Mutating an antibody Fv against an ArsR family regulator

The target is an ArsR family transcriptional regulator from Cyanophyceae: MAIANSVPPEVLEQVAEYFNILSNPMRLQILNLLGEGEKCVQELVEITQTSQANVSKHLKIMLQGGIINRRPEGTSAYYYIEDSLIFDLSHLVCNHLAEKMEKQALKFRNITLAQQKNK

The starting Fv, numbered sequentially along its heavy (H:) and light (L:) chains, is: VH: QVQLVQSGAEVKKPGASVKVSCKASGYTFHNYAMHWVRQAPGQGLEWMGRILPGWGIAKYAPRLQDRVTMTRDTSTSTVYMELSSLRSEDTAVYYCARDGGGPRRYMEYWGQGTTVTVSS VL: DVVMTQSPLSLPVTLGQPASISCKSSQSLLSPFGRNLLNWFQQRPGQSPRRLIYEASNRDSGVPDRFSGSGSGTDFTLKISRVEAEDVGVYYCMQHYDASVTFGQGTRLEIK

This is the structural model for those sequences.
């Protein structure tokens, strides 16, 4: 990323906002779940065990940021990952953190972006 | 229009491996899980596992997890199933099947099937 | 594993008559949000399986309205109100309540 090289201030603000959207554990958890397939608010509430208001707030932030999108189906809206960069970022970050944790004989458990096998 | 096109028939000897491909088109590849299901001659359907193409993470049926590997190539929108240490009991038609959107979960669209024959 | 038991395994039916296939699971398939996680599939001779019913009772697009699904928890039924020649094939129920999917043994529908 060429953040420091001749980047206009308004582009830097957009890049900062992108990372700001991703800098929240609840939003990362929701993205991990959406990578399994489309989900409505109620499904996300049940899985995350948090309030509908909290889930809806985070979905709105990610929707406005273009990270996710939604489509109507019946009486529900189903959310899905729009920005496929999320998958590439996840692999980069989780692989890097996993390498650092190997020294401490610790696995980077439950980084929702990096599960490799069903166990 | 969703299409799942599988690779052609294979004949293998016991102990070998087979890798079957499933090329997806007509939808956003990373948004839907892909399952593999097999059917031995004259038998019912057996679920082998599924892959999440976005994350590249798979879950396998416990009976097969030591011998099966599922991968994908996002640049070609293709899912792969590899089964190793083949036995005559692995002779079957192998299907890929994609989940549906929203409430239409599990195996809405199916590939044409790939016949794998394991014989000495 | 969740065991899915279909009955009958063989179902000869006269054209134009109704048909009914039972599927029983070894545990409840009713999810915490009130959905029955059971699908029905049809496999015509020489063809790939085709989903008919999702979540116990919802007909897929393009499936004739003579097909209907019902039931909840552990007991489910697929009905065909008037069997036609094109309905010949094997019918499977499938649970996806947990991550390890299982199918019933199949019911072979034949015209007698």

All structures and outcomes here are computed predictions, and none has been tested experimentally.

Step 1. H:Y32D/H:I57L/H:P103D is predicted to bind far worse than the starting design. H:P103 in CDR-H3 normally rests against target E73 and Y78, while H:Y32 grazes target E38 and H:I57 has no stable contact. The mutant cannot be placed reliably, perhaps because both new aspartates would sit beside glutamates.

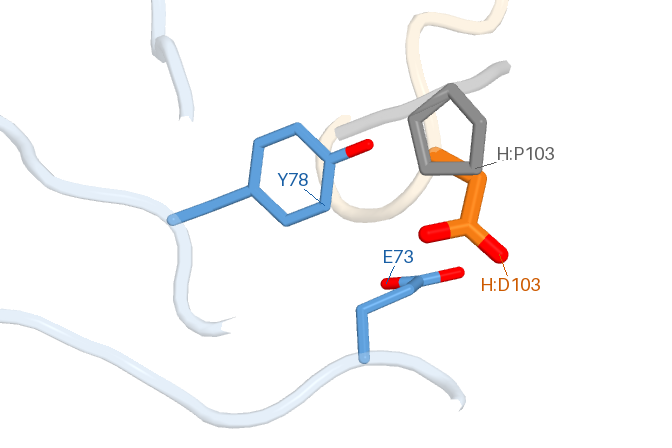
H:P103D overlaid on the earlier pose, with the old side chain gray, the new one orange and target E73 and Y78 blue. Dashes in these pictures mark polar contacts in a single prediction; some don't hold up in repeat predictions, and the text doesn't count them.

Step 2. H:W55L/H:K59S comes out far behind in the prediction. H:W55 in CDR-H2 hydrogen-bonds to the backbone of target N32 and lies against N32, G35, F87 and S90, whereas H:K59 makes no lasting contact. No dependable pose remains, plausibly because leucine has neither the indole's broad face nor its NH donor.

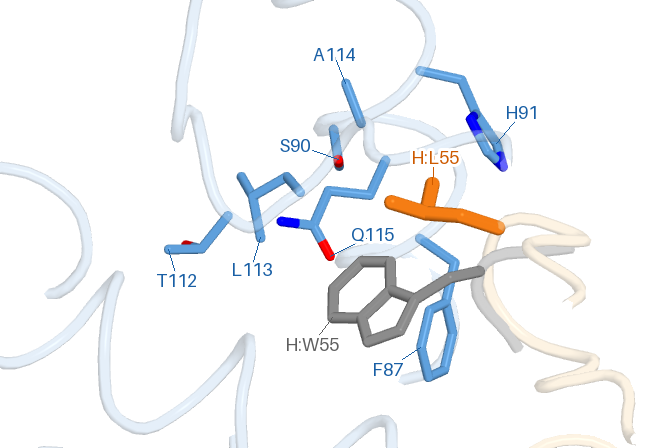
H:W55L superimposed on the earlier pose, near target F87, S90 and H91.

Step 3. H:G54L/H:R105V is computed to be strongly unfavorable. Valine cannot keep the salt bridge from H:R105 to target E43, and leucine may crowd CDR-H2 where glycine just brushes target F87 and H91. Either could explain why the complex becomes ill defined.

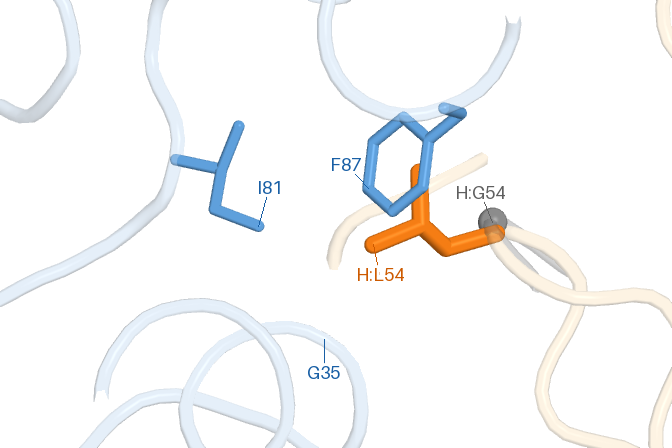
H:G54L laid onto the earlier pose, with target G35, I81 and F87.

Step 4. H:W55K/H:I57S is predicted to diminish binding sharply. The Fv finds no convincing position. Since H:I57 has no steady partner, the likelier cause is that a flexible, charged lysine cannot replace the ring lying between target N32 and F87.

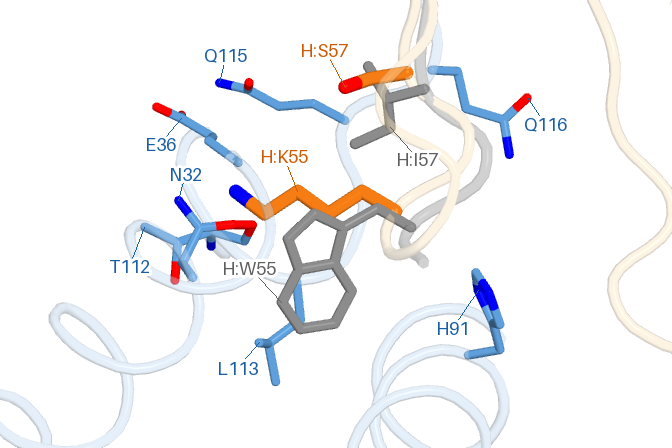
H:W55K/H:I57S overlaid on the earlier pose, near target N32, E36 and H91.

Step 5. H:G101R/L:P32K is predicted to boost binding and becomes the current lead. Both original residues only skim the target. Now H:R101 packs against target E38 and R71, and L:K32 in CDR-L1 against target E46. Longer, positive side chains beside glutamates may outweigh the repulsion between H:R101 and R71, though neither mutation is tested alone.

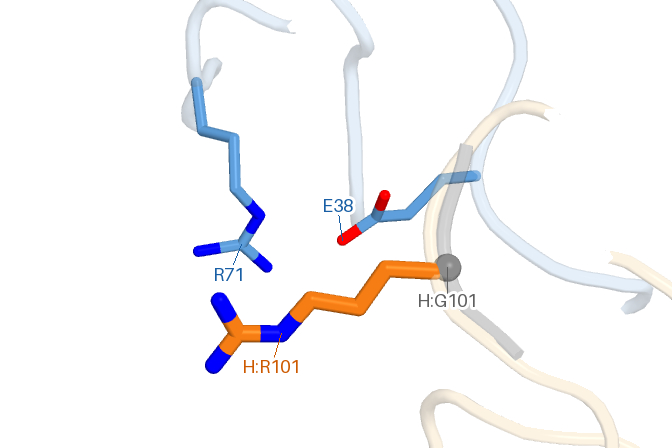
H:G101R with target E38 and R71.

Step 6. H:R104E/L:F33L/L:V101L is a much poorer predicted binder than the current lead. In the lead, H:R104 forms a salt bridge with target E73, L:F33 covers target Q42, E43 and E46, and L:V101 has no regular contact. Reversing the charge beside E73 is a reasonable suspect, but the mutant's pose is too uncertain to tell.

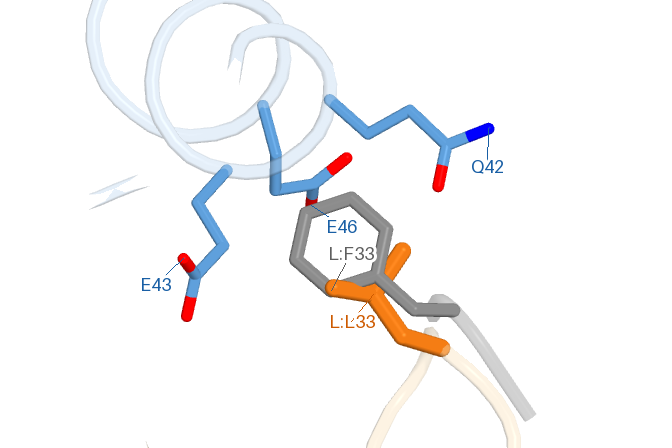
L:F33L with target Q42, E43 and E46.

Step 7. With H:H30L/H:N31L/L:F33K, the Fv is predicted to bind far worse. In CDR-H1, H:H30 hydrogen-bonds to the backbone of target I81 and touches S84 and F87, while H:N31 meets target Y80. A leucine side chain cannot make that bond, and L:K33 gives up the ring against the target's Q42 to E46 stretch. These losses may together explain why no reliable pose emerges.

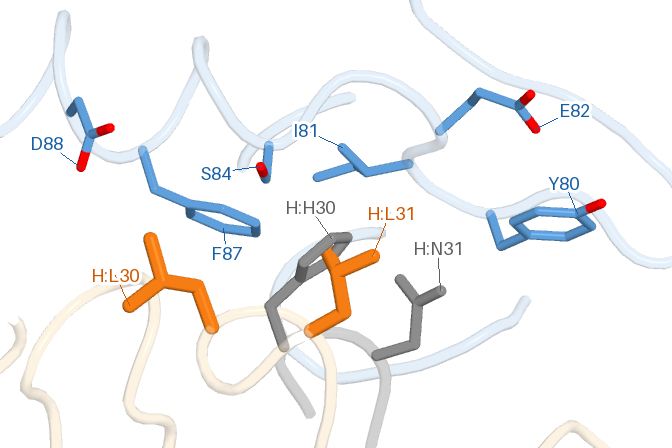
H:H30L/H:N31L near target Y80, I81, S84 and F87.

Step 8. H:L52G/H:W55H falls far behind in the prediction. Glycine removes the side chain that leans on target E36, and histidine, though aromatic, is probably too small to span target N32, F87 and S90. As with the other H:W55 replacements, the binding mode is unresolved and a second mutation clouds the cause.

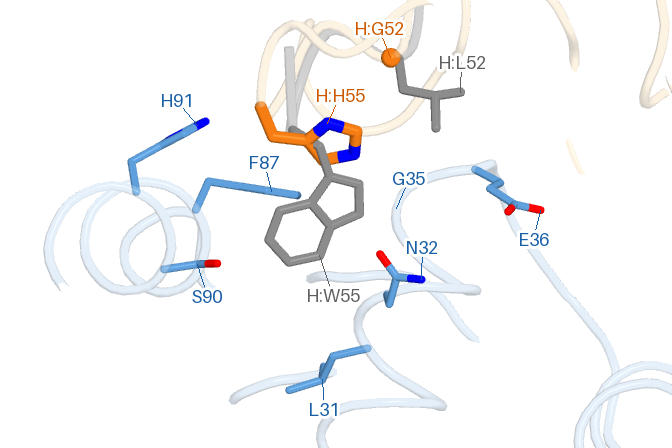
H:L52G/H:W55H superimposed on the earlier pose, near target N32, E36, F87 and S90.

Step 9. H:G102A/L:F33L is a better predicted binder, and both mutations are carried forward. H:A102 keeps glycine's backbone hydrogen bond to target E38, adds another to R71 and packs against Y78, suggesting that a methyl fits neatly here. L:L33 touches only target E43 in this model, less than phenylalanine did. Elsewhere, L:R35 gains packing against E43 and H:R104 loses its salt bridge to target E73. Neither that bridge nor the L:F33 ring therefore seems essential.

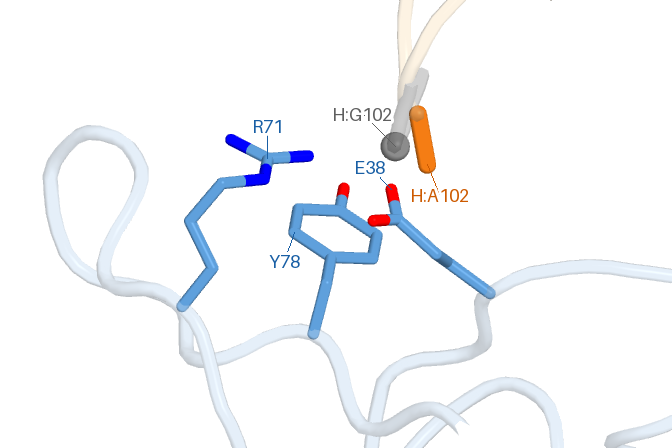
H:G102A with target E38, R71 and Y78.

Step 10. H:N31I/H:I57E/H:Y106A is computed to be favorable, and all three join the current lead. H:N31 had been only grazing target G37, Y80 and I81. Isoleucine packs against E38 and Y80, and neighboring H:Y32 now contacts and hydrogen-bonds to E38. The branched hydrophobic side chain may seat CDR-H1 better. The other two positions have no steady contact before or after, but could act indirectly.

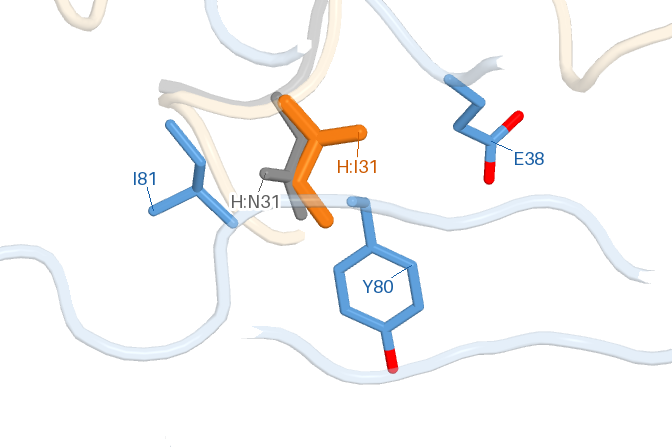
H:N31I with target E38, Y80 and I81.

Step 11. H:P103F/L:L33D is predicted to diminish binding greatly. Phenylalanine replaces the compact, loop-stiffening proline against target E73 and Y78, and aspartate brings negative charge to where the lead's leucine meets target Q42 and E43. No trustworthy pose results, which could reflect a distorted loop, charge repulsion or both.

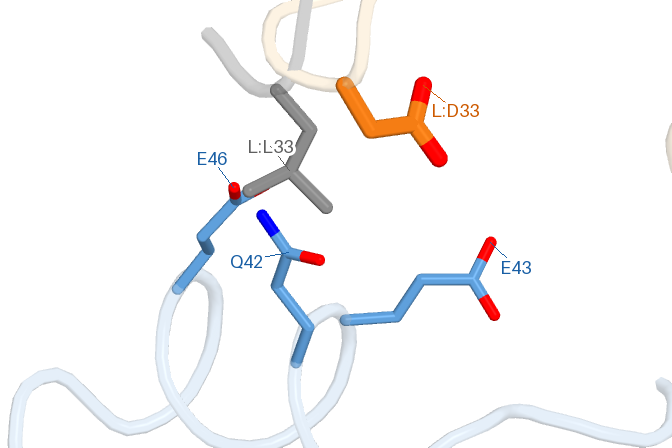
L:L33D with target Q42, E43 and E46.

Step 12. H:H30R/H:L52Y is predicted to bind worse. Arginine stays against target F87 and gains a salt bridge to D88, but its hydrogen bond moves from the backbone of I81 to that of S84. H:Y52 contacts target E36 as leucine did. Meanwhile H:I31 and H:Y32 lose their hold on target E38, a cost the new bridge apparently does not repay.

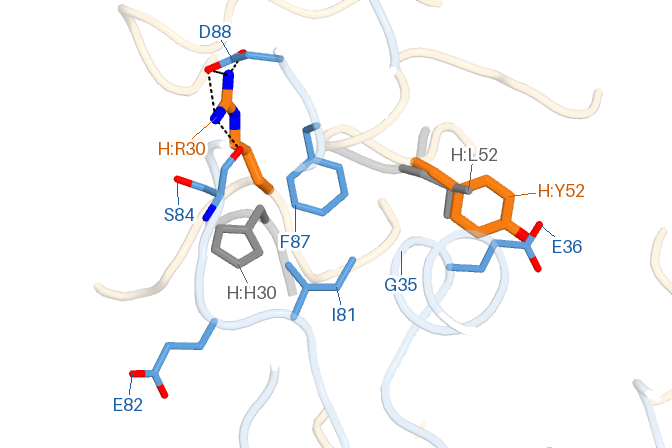
H:H30R/H:L52Y near target E36, I81, S84, F87 and D88.

Step 13. H:H30R/H:G56N is computed to be highly unfavorable. H:R30 makes the same contacts as in step 12, and H:N56 brushes target H91 where glycine had no stable partner. The Fv shifts: H:W55 picks up target L31 and I86, and H:R101 makes a backbone hydrogen bond with target E38. However, H:I31 leaves E38 and Y80, and H:Y32 loses its hydrogen bond. Replacing glycine may reshape the CDR-H2 turn and compound the disturbance in CDR-H1.

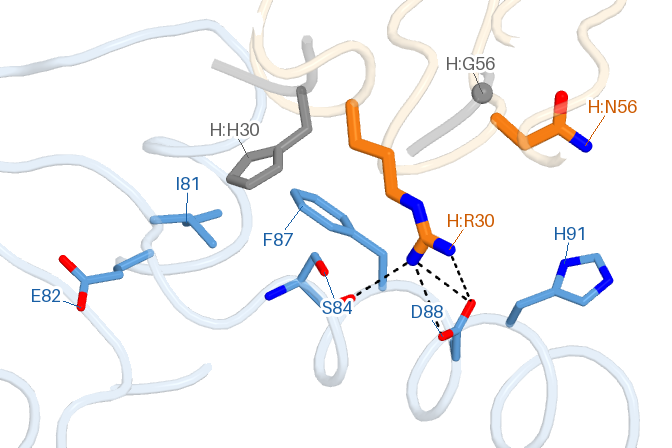
H:H30R/H:G56N near target S84, F87, D88 and H91.

Step 14. H:T28D/H:H30R/H:L52Y comes out behind in the prediction. Neither residue at H:28 engages the target steadily, H:R30 again reaches target D88, and H:Y52 stays on E36. Although H:I31 gains contact with target F87, it and H:Y32 again let go of E38. Contacts with E38 suffer in every H:H30R variant, which implicates the arginine without isolating it.

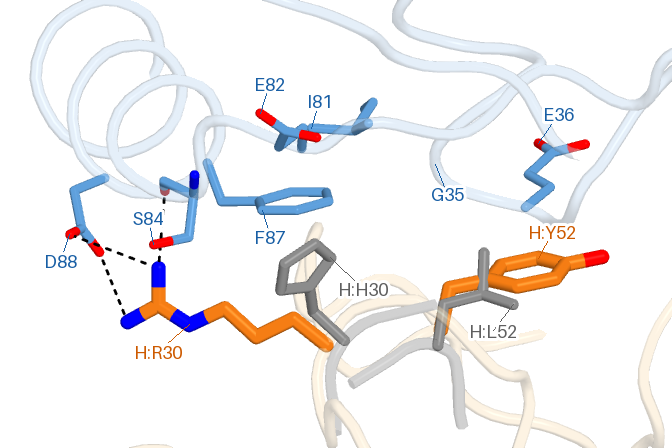
H:H30R/H:L52Y with target E36, S84, F87 and D88 among the surrounding residues.

Step 15. H:I31N/H:Y32F leaves predicted binding about the same, so the current lead stands. H:N31 keeps target Y80 but loses E38, and H:F32, lacking the hydroxyl, cannot hydrogen-bond to that glutamate. In apparent compensation, H:R101 forms a salt bridge with E38 and H:H30 adds packing against target I81.

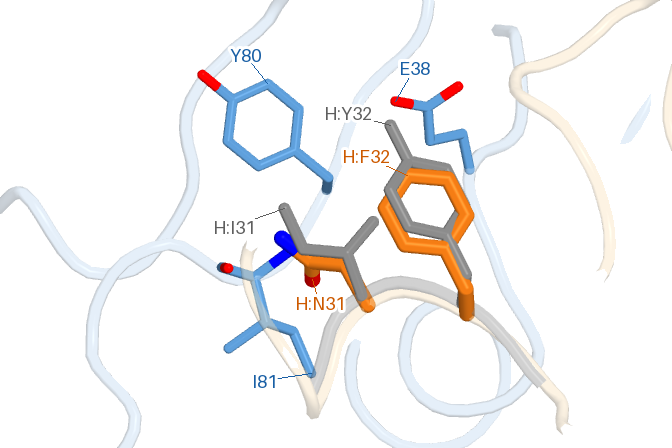
H:I31N/H:Y32F with target E38, Y80 and I81.

The best design is the lead from step 10, which carries H:N31I/H:I57E/H:G101R/H:G102A/H:Y106A/L:P32K/L:F33L. It has a confidently modelled interface and is predicted to bind far better than the start.

Its sequence is: VH: QVQLVQSGAEVKKPGASVKVSCKASGYTFHIYAMHWVRQAPGQGLEWMGRILPGWGEAKYAPRLQDRVTMTRDTSTSTVYMELSSLRSEDTAVYYCARDGRAPRRAMEYWGQGTTVTVSS VL: DVVMTQSPLSLPVTLGQPASISCKSSQSLLSKLGRNLLNWFQQRPGQSPRRLIYEASNRDSGVPDRFSGSGSGTDFTLKISRVEAEDVGVYYCMQHYDASVTFGQGTRLEIK

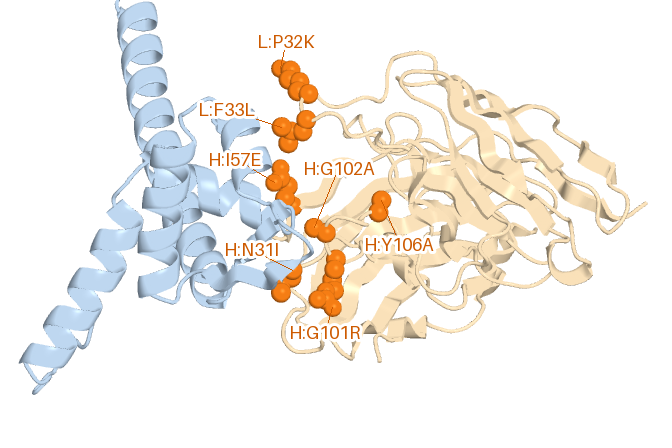
The final complex, with the target pale blue, the Fv pale orange and side chains that differ from the start as orange spheres.

The predictions favor a binder that meets this target's glutamates with positive charge and hydrogen bonds: H:R105 and L:R35 at target E43, L:K32 at E46, and H:Y32 or H:R101 at E38. Around these they favor close packing, with tryptophan at H:55 between target N32 and F87, histidine at H:30 bonded to the I81 backbone, and compact H:A102 and H:P103 against target Y78. There seems to be some latitude at H:31, where isoleucine or asparagine can meet target Y80, and at L:33, where leucine or phenylalanine covers Q42 and E43.

Because mutations come in groups, the cautions are inferences. The predictions argue against acidic side chains facing target E43 or E73, smaller residues at H:55, replacing the glycines on either side of it, and arginine at H:30, whose extra salt bridge comes with poorer contacts for the rest of its loop.